Client: The target is an anti-sigma regulatory factor (Ser/Thr protein kinase) from Lentzea.

Target sequence: MQNVAGIRRLARLALSGVPDDDLEDILLVVTELVSNAFDHGRSPRWMRLYLTLAPFAVRCEVDDTAPELPVLGKSRLGGFRGRGMVLVDQLATSWGAARGDGYKTVWAQFNREGSR

Starting minibinder: MTPEELVKFVLDLVENDPEVLEYAEAAAGEEPPEPRRRREGYSRYLEILINPDNPEESYLVYEKSDGPRLVLARGSLEEVMRKLRELRERVRRR

The predicted pose of the binder on its target:
Amino acid sequence: MQNVAGIRRLARLALSGVPDDDLEDILLVVTELVSNAFDHGRSPRWMRLYLTLAPFAVRCEVDDTAPELPVLGKSRLGGFRGRGMVLVDQLATSWGAARGDGYKTVWAQFNREGSR
Amino acid sequence: MTPEELVKFVLDLVENDPEVLEYAEAAAGEEPPEPRRRREGYSRYLEILINPDNPEESYLVYEKSDGPRLVLARGSLEEVMRKLRELRERVRRR
């Protein structure tokens, strides 16, 4: 049983009540971040899904130990690499990557529309 | 029920239900192996922490600004999902 499918089910449960179109966008981004960490990252990995208050937001972070940070790309490698962070950039409110001590984090965030 | 309502409800439970607090305190000595990472700019949050390489290593965590980190569930993805369903059902019955 694939870990990605379980992660998607868990995220869908946690986010139940978000409008369907927004939920599908979030799930696509979560799946993409996790898949990128498997395809181009190195163990150990951690995934975090945050549901925050004041303000409310949904944020997904994926850690791995590969040294390279992702670049918003025009990559034409085909397959997953050619579509990776472009999709995240199109669907998320914001995204980024940061290097920590011995790891990197790639993250995406979705803010509630209409929140001031 | 929205995810925002879920997070608010969890706060109420942790602060006002001695059974939930007792469980969280018992689990606190088994902190996730990942270093604690506090989200700045938010007062409170619910965190689902997953090892994607090992689905038996998952956590449901609640944290508020300058407060303790409370583990509400740990184990498999299925165990975390079970706890989430339980919490959502309790919100719905309110």

Consultant: All the structures and binding effects here are computational predictions, with no experimental measurement behind them.

Client: What happens with L46F/E57S/V71Y in the binder?

Consultant: It ranks worse than the starting design. Position 46 sits in the binder's first strand, which pairs with a target strand. Like leucine, phenylalanine rests against target L51 and keeps the backbone hydrogen bond to it. E57S, in a loop, gives up most of its contact with target W46, while position 71 stays off the interface. Either a poorer fit at 46 or less cover for W46 could be responsible.

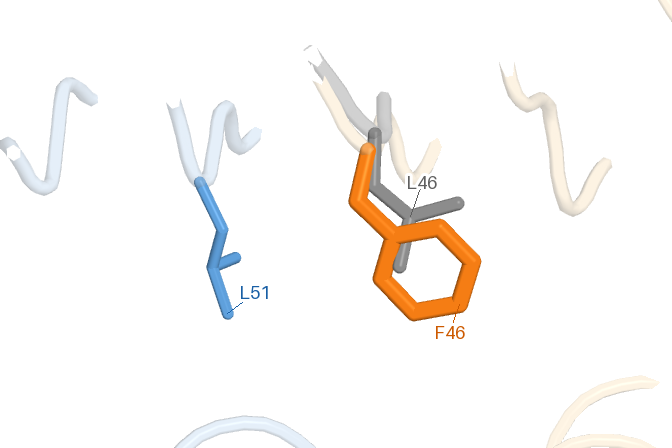
L46F beside target L51, with the old side chain gray, the new one orange and the target's residues blue. The close-ups each come from a single predicted structure, whose polar contacts are dashed; the text follows the consensus of the predictions, so the two can differ.

Client: How about S43M/Y45F/M81I?

Consultant: Predicted affinity decreases. In the binder's third helix, M81 lies across target R9, L10 and L13, whereas the shorter, branched isoleucine reaches only L10. In the first strand, Y45F preserves packing against target Y50 and T52, and S43M loses an already faint contact. Nearby, binder Y42 comes away from target P55 and A57, so the cost could arise in either region.

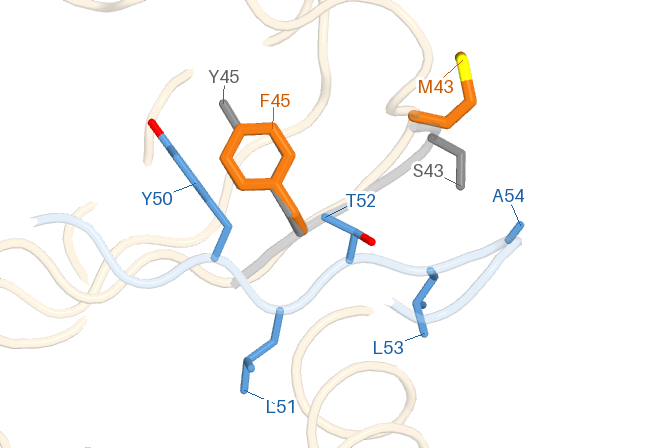
Y45F and S43M with target Y50, L51, T52, L53 and A54.

Client: And R37G/L49I/P52D?

Consultant: Together they are predicted to be harmless, but bring no gain and are not kept. Glycine removes loop residue R37's salt bridges to target E61 and D63. L49I, in the first strand, still lies against target W46 and R48. In the following loop, P52D loses target F38 and W46 but adds a backbone hydrogen bond with R45. The salt bridges may be dispensable, or new contacts may offset their loss.

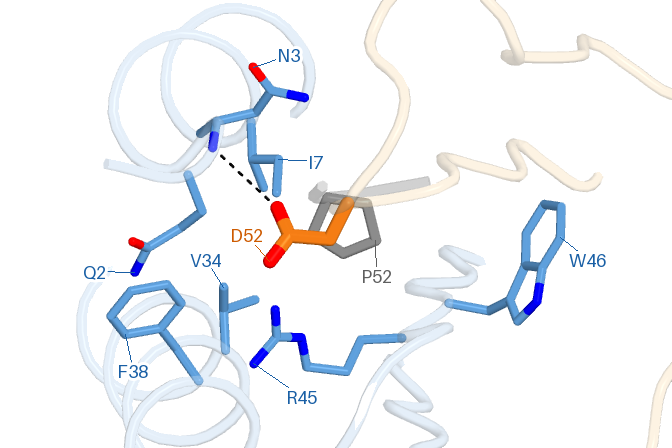
P52D among target N3, V34, F38, R45 and W46.

Client: What does L6I/N51H/R88G do?

Consultant: This design ranks worse. R88G removes the third helix's hydrogen bonds to target S16, and glycine also tends to destabilize helices. N51H, at the end of the first strand, only grazes target W46, where asparagine sits snugly. L6I gives the first helix a contact with target G17, apparently too little to compensate.

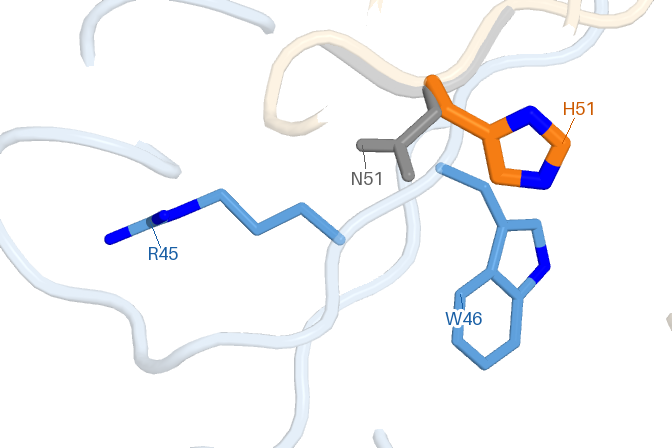
N51H next to target R45 and W46.

Client: What about E34Q/I50D/P52E?

Consultant: The combination is predicted to be harmful, and the binder docks differently. Binder I50 normally lies against target I7 and L10 and pairs its backbone with M47. Aspartate pairs with target R45 instead, and both new acids form salt bridges to that arginine. E34Q loses the loop's hold on target W46 and R48. A charge at 50 probably suits the original hydrophobic site poorly.

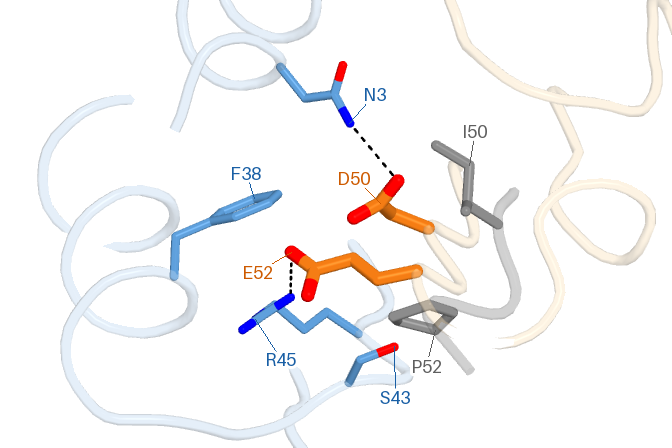
I50D and P52E with target N3, F38, S43 and R45, the old binder overlaid on the new pose.

Client: How does P33V/L46W/L84V fare?

Consultant: Predicted affinity goes down. Tryptophan at 46 retains the backbone bond and packing with target L51, and L84V in the third helix still meets target L13 and A14. P33V largely withdraws a loop contact from target W46. This again couples an aromatic at 46 with less cover for W46, and the contacts cannot separate the two.

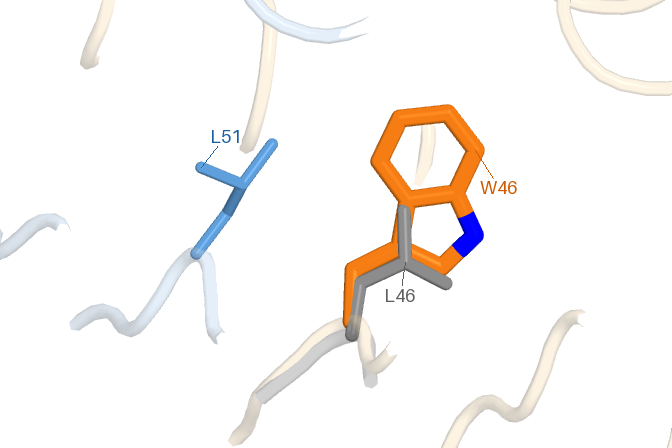
L46W against target L51.

Client: And E4Q/Y45N/L46R?

Consultant: It ranks far worse, and no reliable binding arrangement emerges, so only the old contacts can guide us. E4, in the binder's first helix, touches target F56 and forms a salt bridge with R112. Binder Y45 and L46 cover target Y50, L51 and T52. Making both strand residues polar or charged plausibly undermines the packing that supports strand pairing.

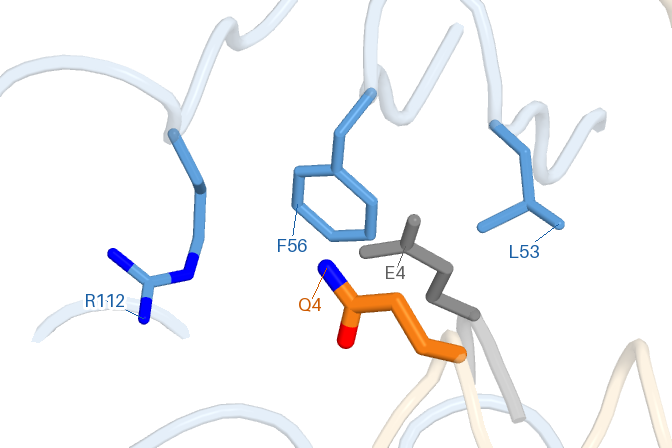
E4Q with target L53, F56 and R112.

Client: What comes of Y42M/S43I/R44H?

Consultant: Predicted affinity is essentially unchanged, so the starting design remains the current lead. Loop residue Y42 contacts target T52, P55 and A57 and hydrogen-bonds to Q109; methionine settles against Y50 and T52 instead. Binder position 43 stays marginal. R44H keeps its hydrogen bond to target L53, which runs between backbones and so need not depend on the side chain.

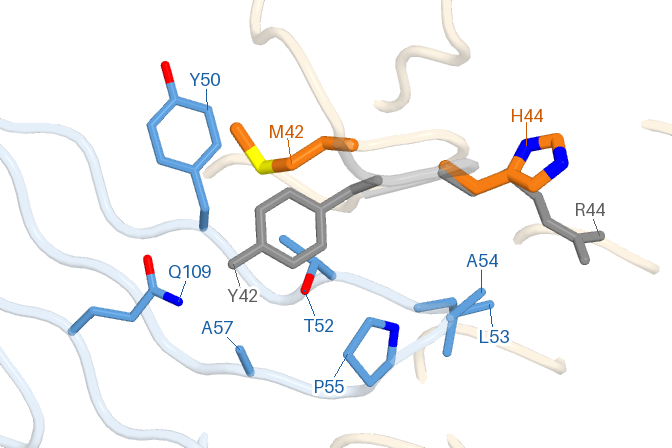
Y42M and R44H near target Y50, T52, L53, P55, A57 and Q109.

Client: What is the result for E34K/S43T/I50E?

Consultant: It ranks worse, and the binder shifts on the target. Binder position 50 again changes backbone partner from target M47 to R45, with glutamate forming a salt bridge there, while T43 pairs with target L51. E34K loses the salt bridge to target R48. Both acids at 50 accompany a similar slip, suggesting that a hydrophobic residue helps keep the strands aligned.

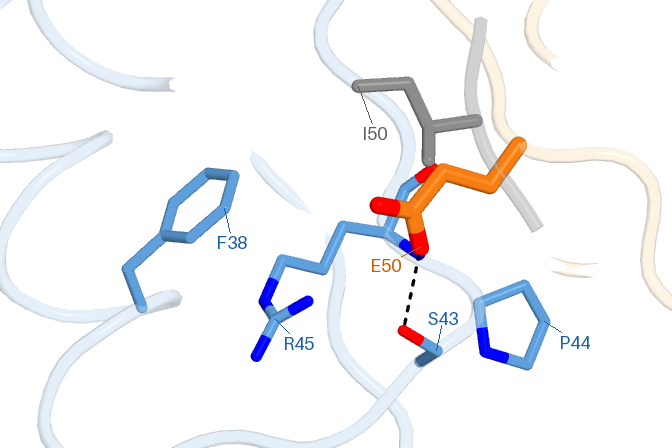
I50E with target F38, S43, P44 and R45, the old binder superimposed on the new pose.

Client: How about E4K/L46A/D53G?

Consultant: Predicted affinity decreases sharply. Alanine at 46 keeps the backbone bond to target L51 but no longer packs against it. D53G strips the loop of a hydrogen bond to target S43 and a salt bridge to R45. E4K touches target L53 and F56 but forfeits the salt bridge to R112. With losses all along the interface, no single mutation can take the blame.

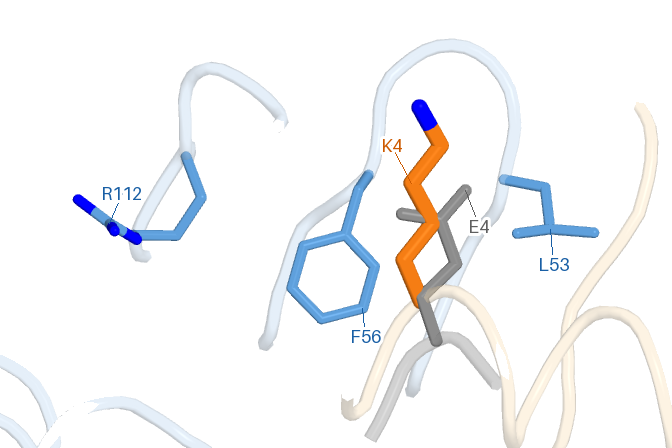
E4K beside target L53, F56 and R112.

Client: And L77E/M81A/R88Q?

Consultant: This ranks better and becomes the current lead. All three sit in the binder's third helix. L77 touches target G6; glutamate keeps that contact, reaches L10 and forms a salt bridge with R9. M81A gives up most of its packing on the target helix, and R88Q trades bonds to target S16 for one to the backbone of L13. The new charge pair is a plausible source of the gain, though it is not tested alone.

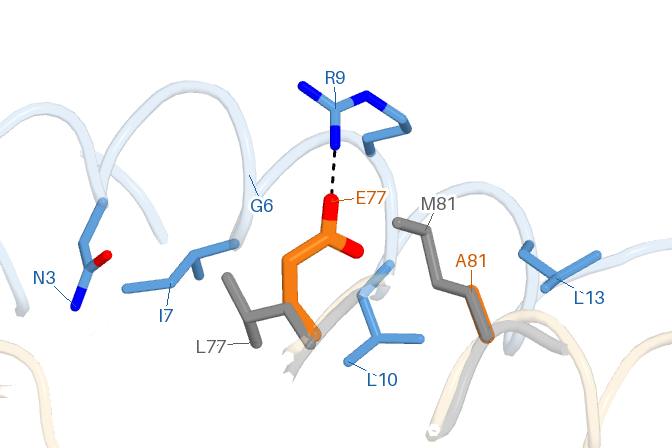
L77E and M81A facing target G6, R9, L10 and L13.

Client: What does K8E/A28S/P52L do on that background?

Consultant: Predicted affinity increases, and these mutations are carried forward too. Proline at 52 touches target F38, R45 and W46. Leucine keeps those, extends to V34 and M47, and makes a backbone hydrogen bond with R45. Unlike proline, it has a backbone NH to donate, and its longer side chain suits this hydrophobic patch. K8E still touches target L53 and A28S is off the interface, so P52L is the likeliest contributor, by inference only.

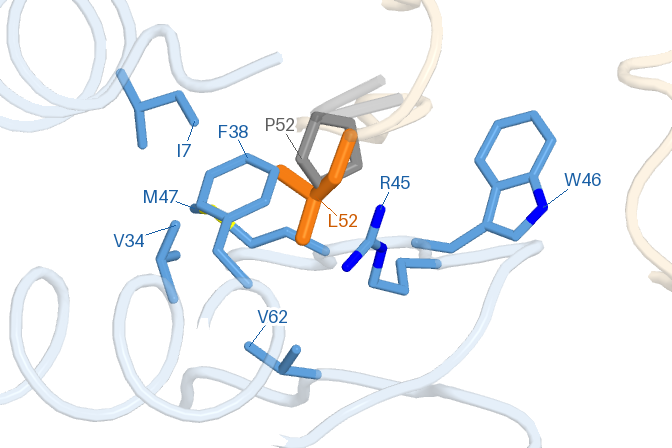
P52L among target V34, F38, R45, W46 and M47.

Client: What about F9Q/E25R/S58T?

Consultant: They are predicted to be harmless, with no advantage, so the current lead stands. Positions 9 and 25, in the first and second helices, make no lasting target contact before or after. S58T, in the second strand, merely brushes target L10. So little change at the interface fits the level outcome.

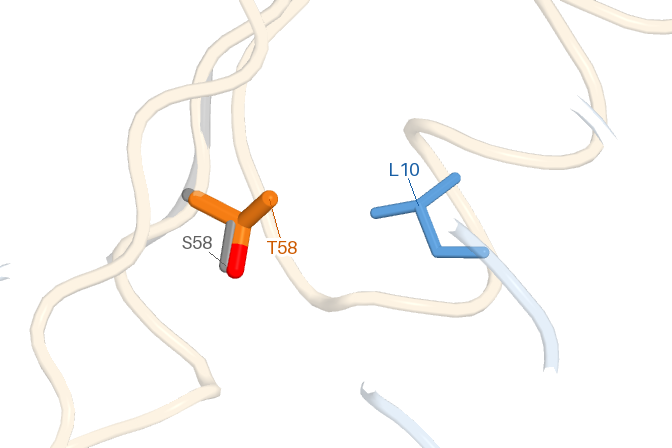
S58T near target L10.

Client: How does L49W/N51I/A81Y compare?

Consultant: It ranks worse than the current lead. Both strand mutations retain contact with target W46, and L49W also with R48. Tyrosine at 81 restores packing on target R9, L10 and L13, so more contact does not guarantee a better design. Elsewhere, binder E47 loses its salt bridge to target R48, and binder S43 its backbone pairing with target L53. The added bulk may disturb how the strand sits.

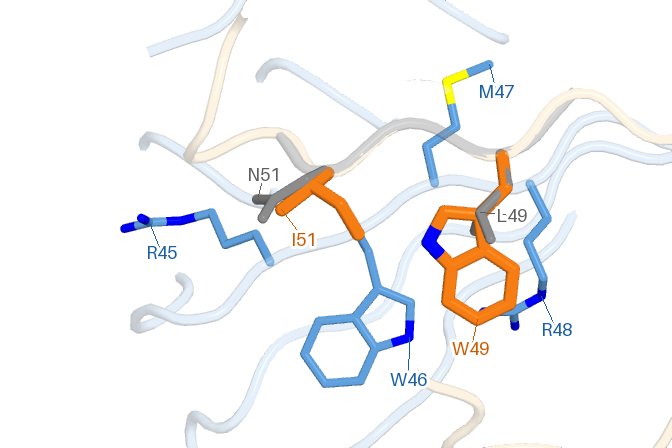
L49W and N51I alongside target R45, W46, M47 and R48.

Client: And E4W/L49V/L52E?

Consultant: That set is predicted to be harmful. Glutamate at 52 keeps the backbone bond with target R45 but loses F38 and W46, and places a charge beside hydrophobic V34 and M47. E4W spreads over more of the target around F56, and L49V keeps its partners. Aspartate at 52 is tolerated in a design where it replaces proline, so the cost here may be the loss of leucine's packing more than the charge itself.

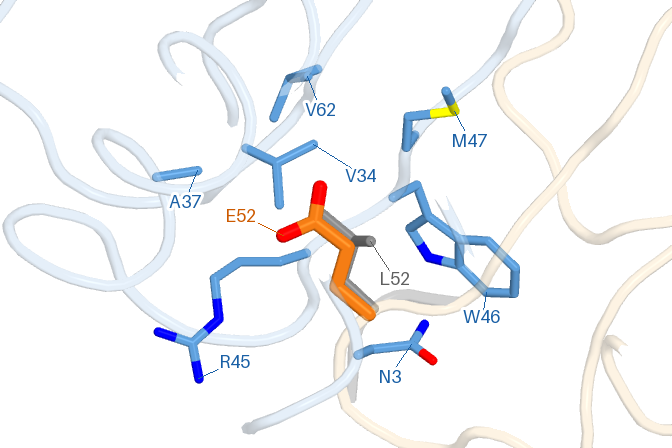
L52E with target V34, R45, W46 and M47.

Client: What happens with S43E/E77D/Q88P?

Consultant: The design ranks far worse. S43E loses the hydrogen bonds that tie the start of the binder strand to target L53. Aspartate at 77 touches target L10 but lacks the salt bridge to R9, perhaps because it is shorter than glutamate. Q88P removes the bond to the backbone of target L13, and proline may distort the third helix. Any of these could contribute.

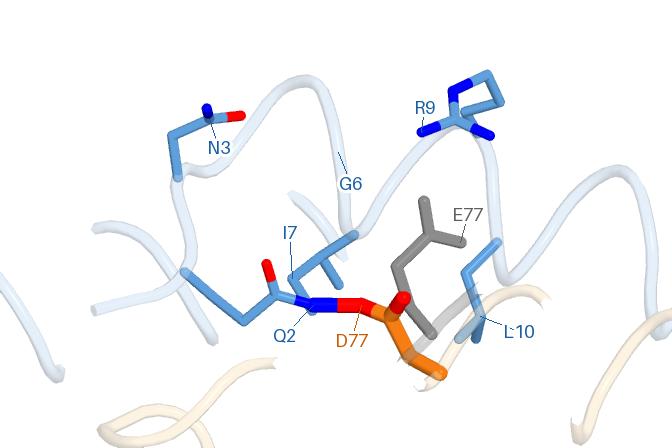
E77D near target G6, I7, R9 and L10.

Client: How about E34L/E47Q/I50L?

Consultant: Predicted affinity holds about level, and the mutations are not adopted. E34L and E47Q each give up a salt bridge to target R48 while staying against W46 and Y50, respectively. Leucine at 50 keeps the backbone pairing with target M47 and adds contact with I7. Unlike the designs with an acid there, this one stays aligned, consistent with a preference for a hydrophobic side chain.

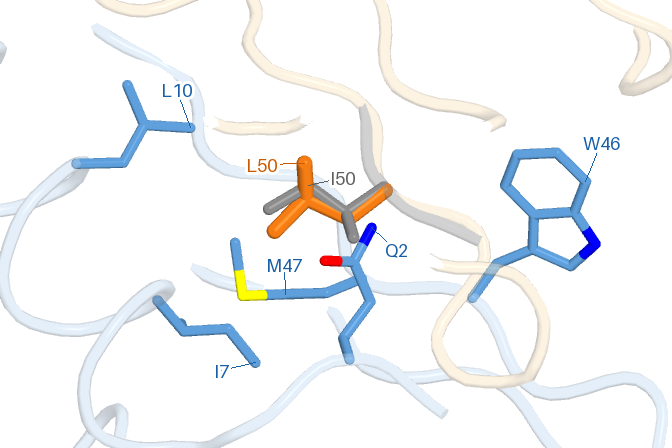
I50L with target Q2, I7, L10, W46 and M47.

Client: Which design is best overall?

Consultant: The one carrying K8E/A28S/P52L/L77E/M81A/R88Q. It ranks better than the start, and its interface is predicted with confidence.

Final sequence: MTPEELVEFVLDLVENDPEVLEYAEAASGEEPPEPRRRREGYSRYLEILINLDNPEESYLVYEKSDGPRLVLARGSEEEVARKLRELQERVRRR

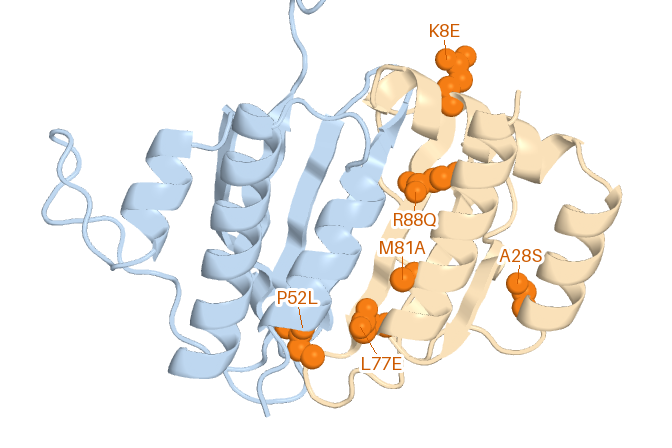
The whole final complex, with the target pale blue, the binder pale orange and side chains that differ from the start as orange spheres.

Client: So what does this target want from a binder?

Consultant: The predictions favor a binder strand, positions 43 to 50, paired backbone to backbone with target M47 through L53. Because the mutations come in groups, individual preferences are inferred. They point to leucine at 46 against target L51, an aromatic at 45 over target Y50 and T52, and isoleucine or leucine at 50. In the next loop, they favor leucine at 52 reaching target V34 and F38, with aspartate at 53 beside target R45.

On the third helix, the favored pattern is glutamate at 77 opposite target R9, alanine at 81 and glutamine at 88, with binder V80 and L84 covering target L10, L13 and A14. Salt bridges from binder positions 34, 37 and 47 appear more negotiable.

The predictions argue against acids at 50, against small, charged or aromatic replacements at 46, against uncovering target W46, and against glycine or proline at 88.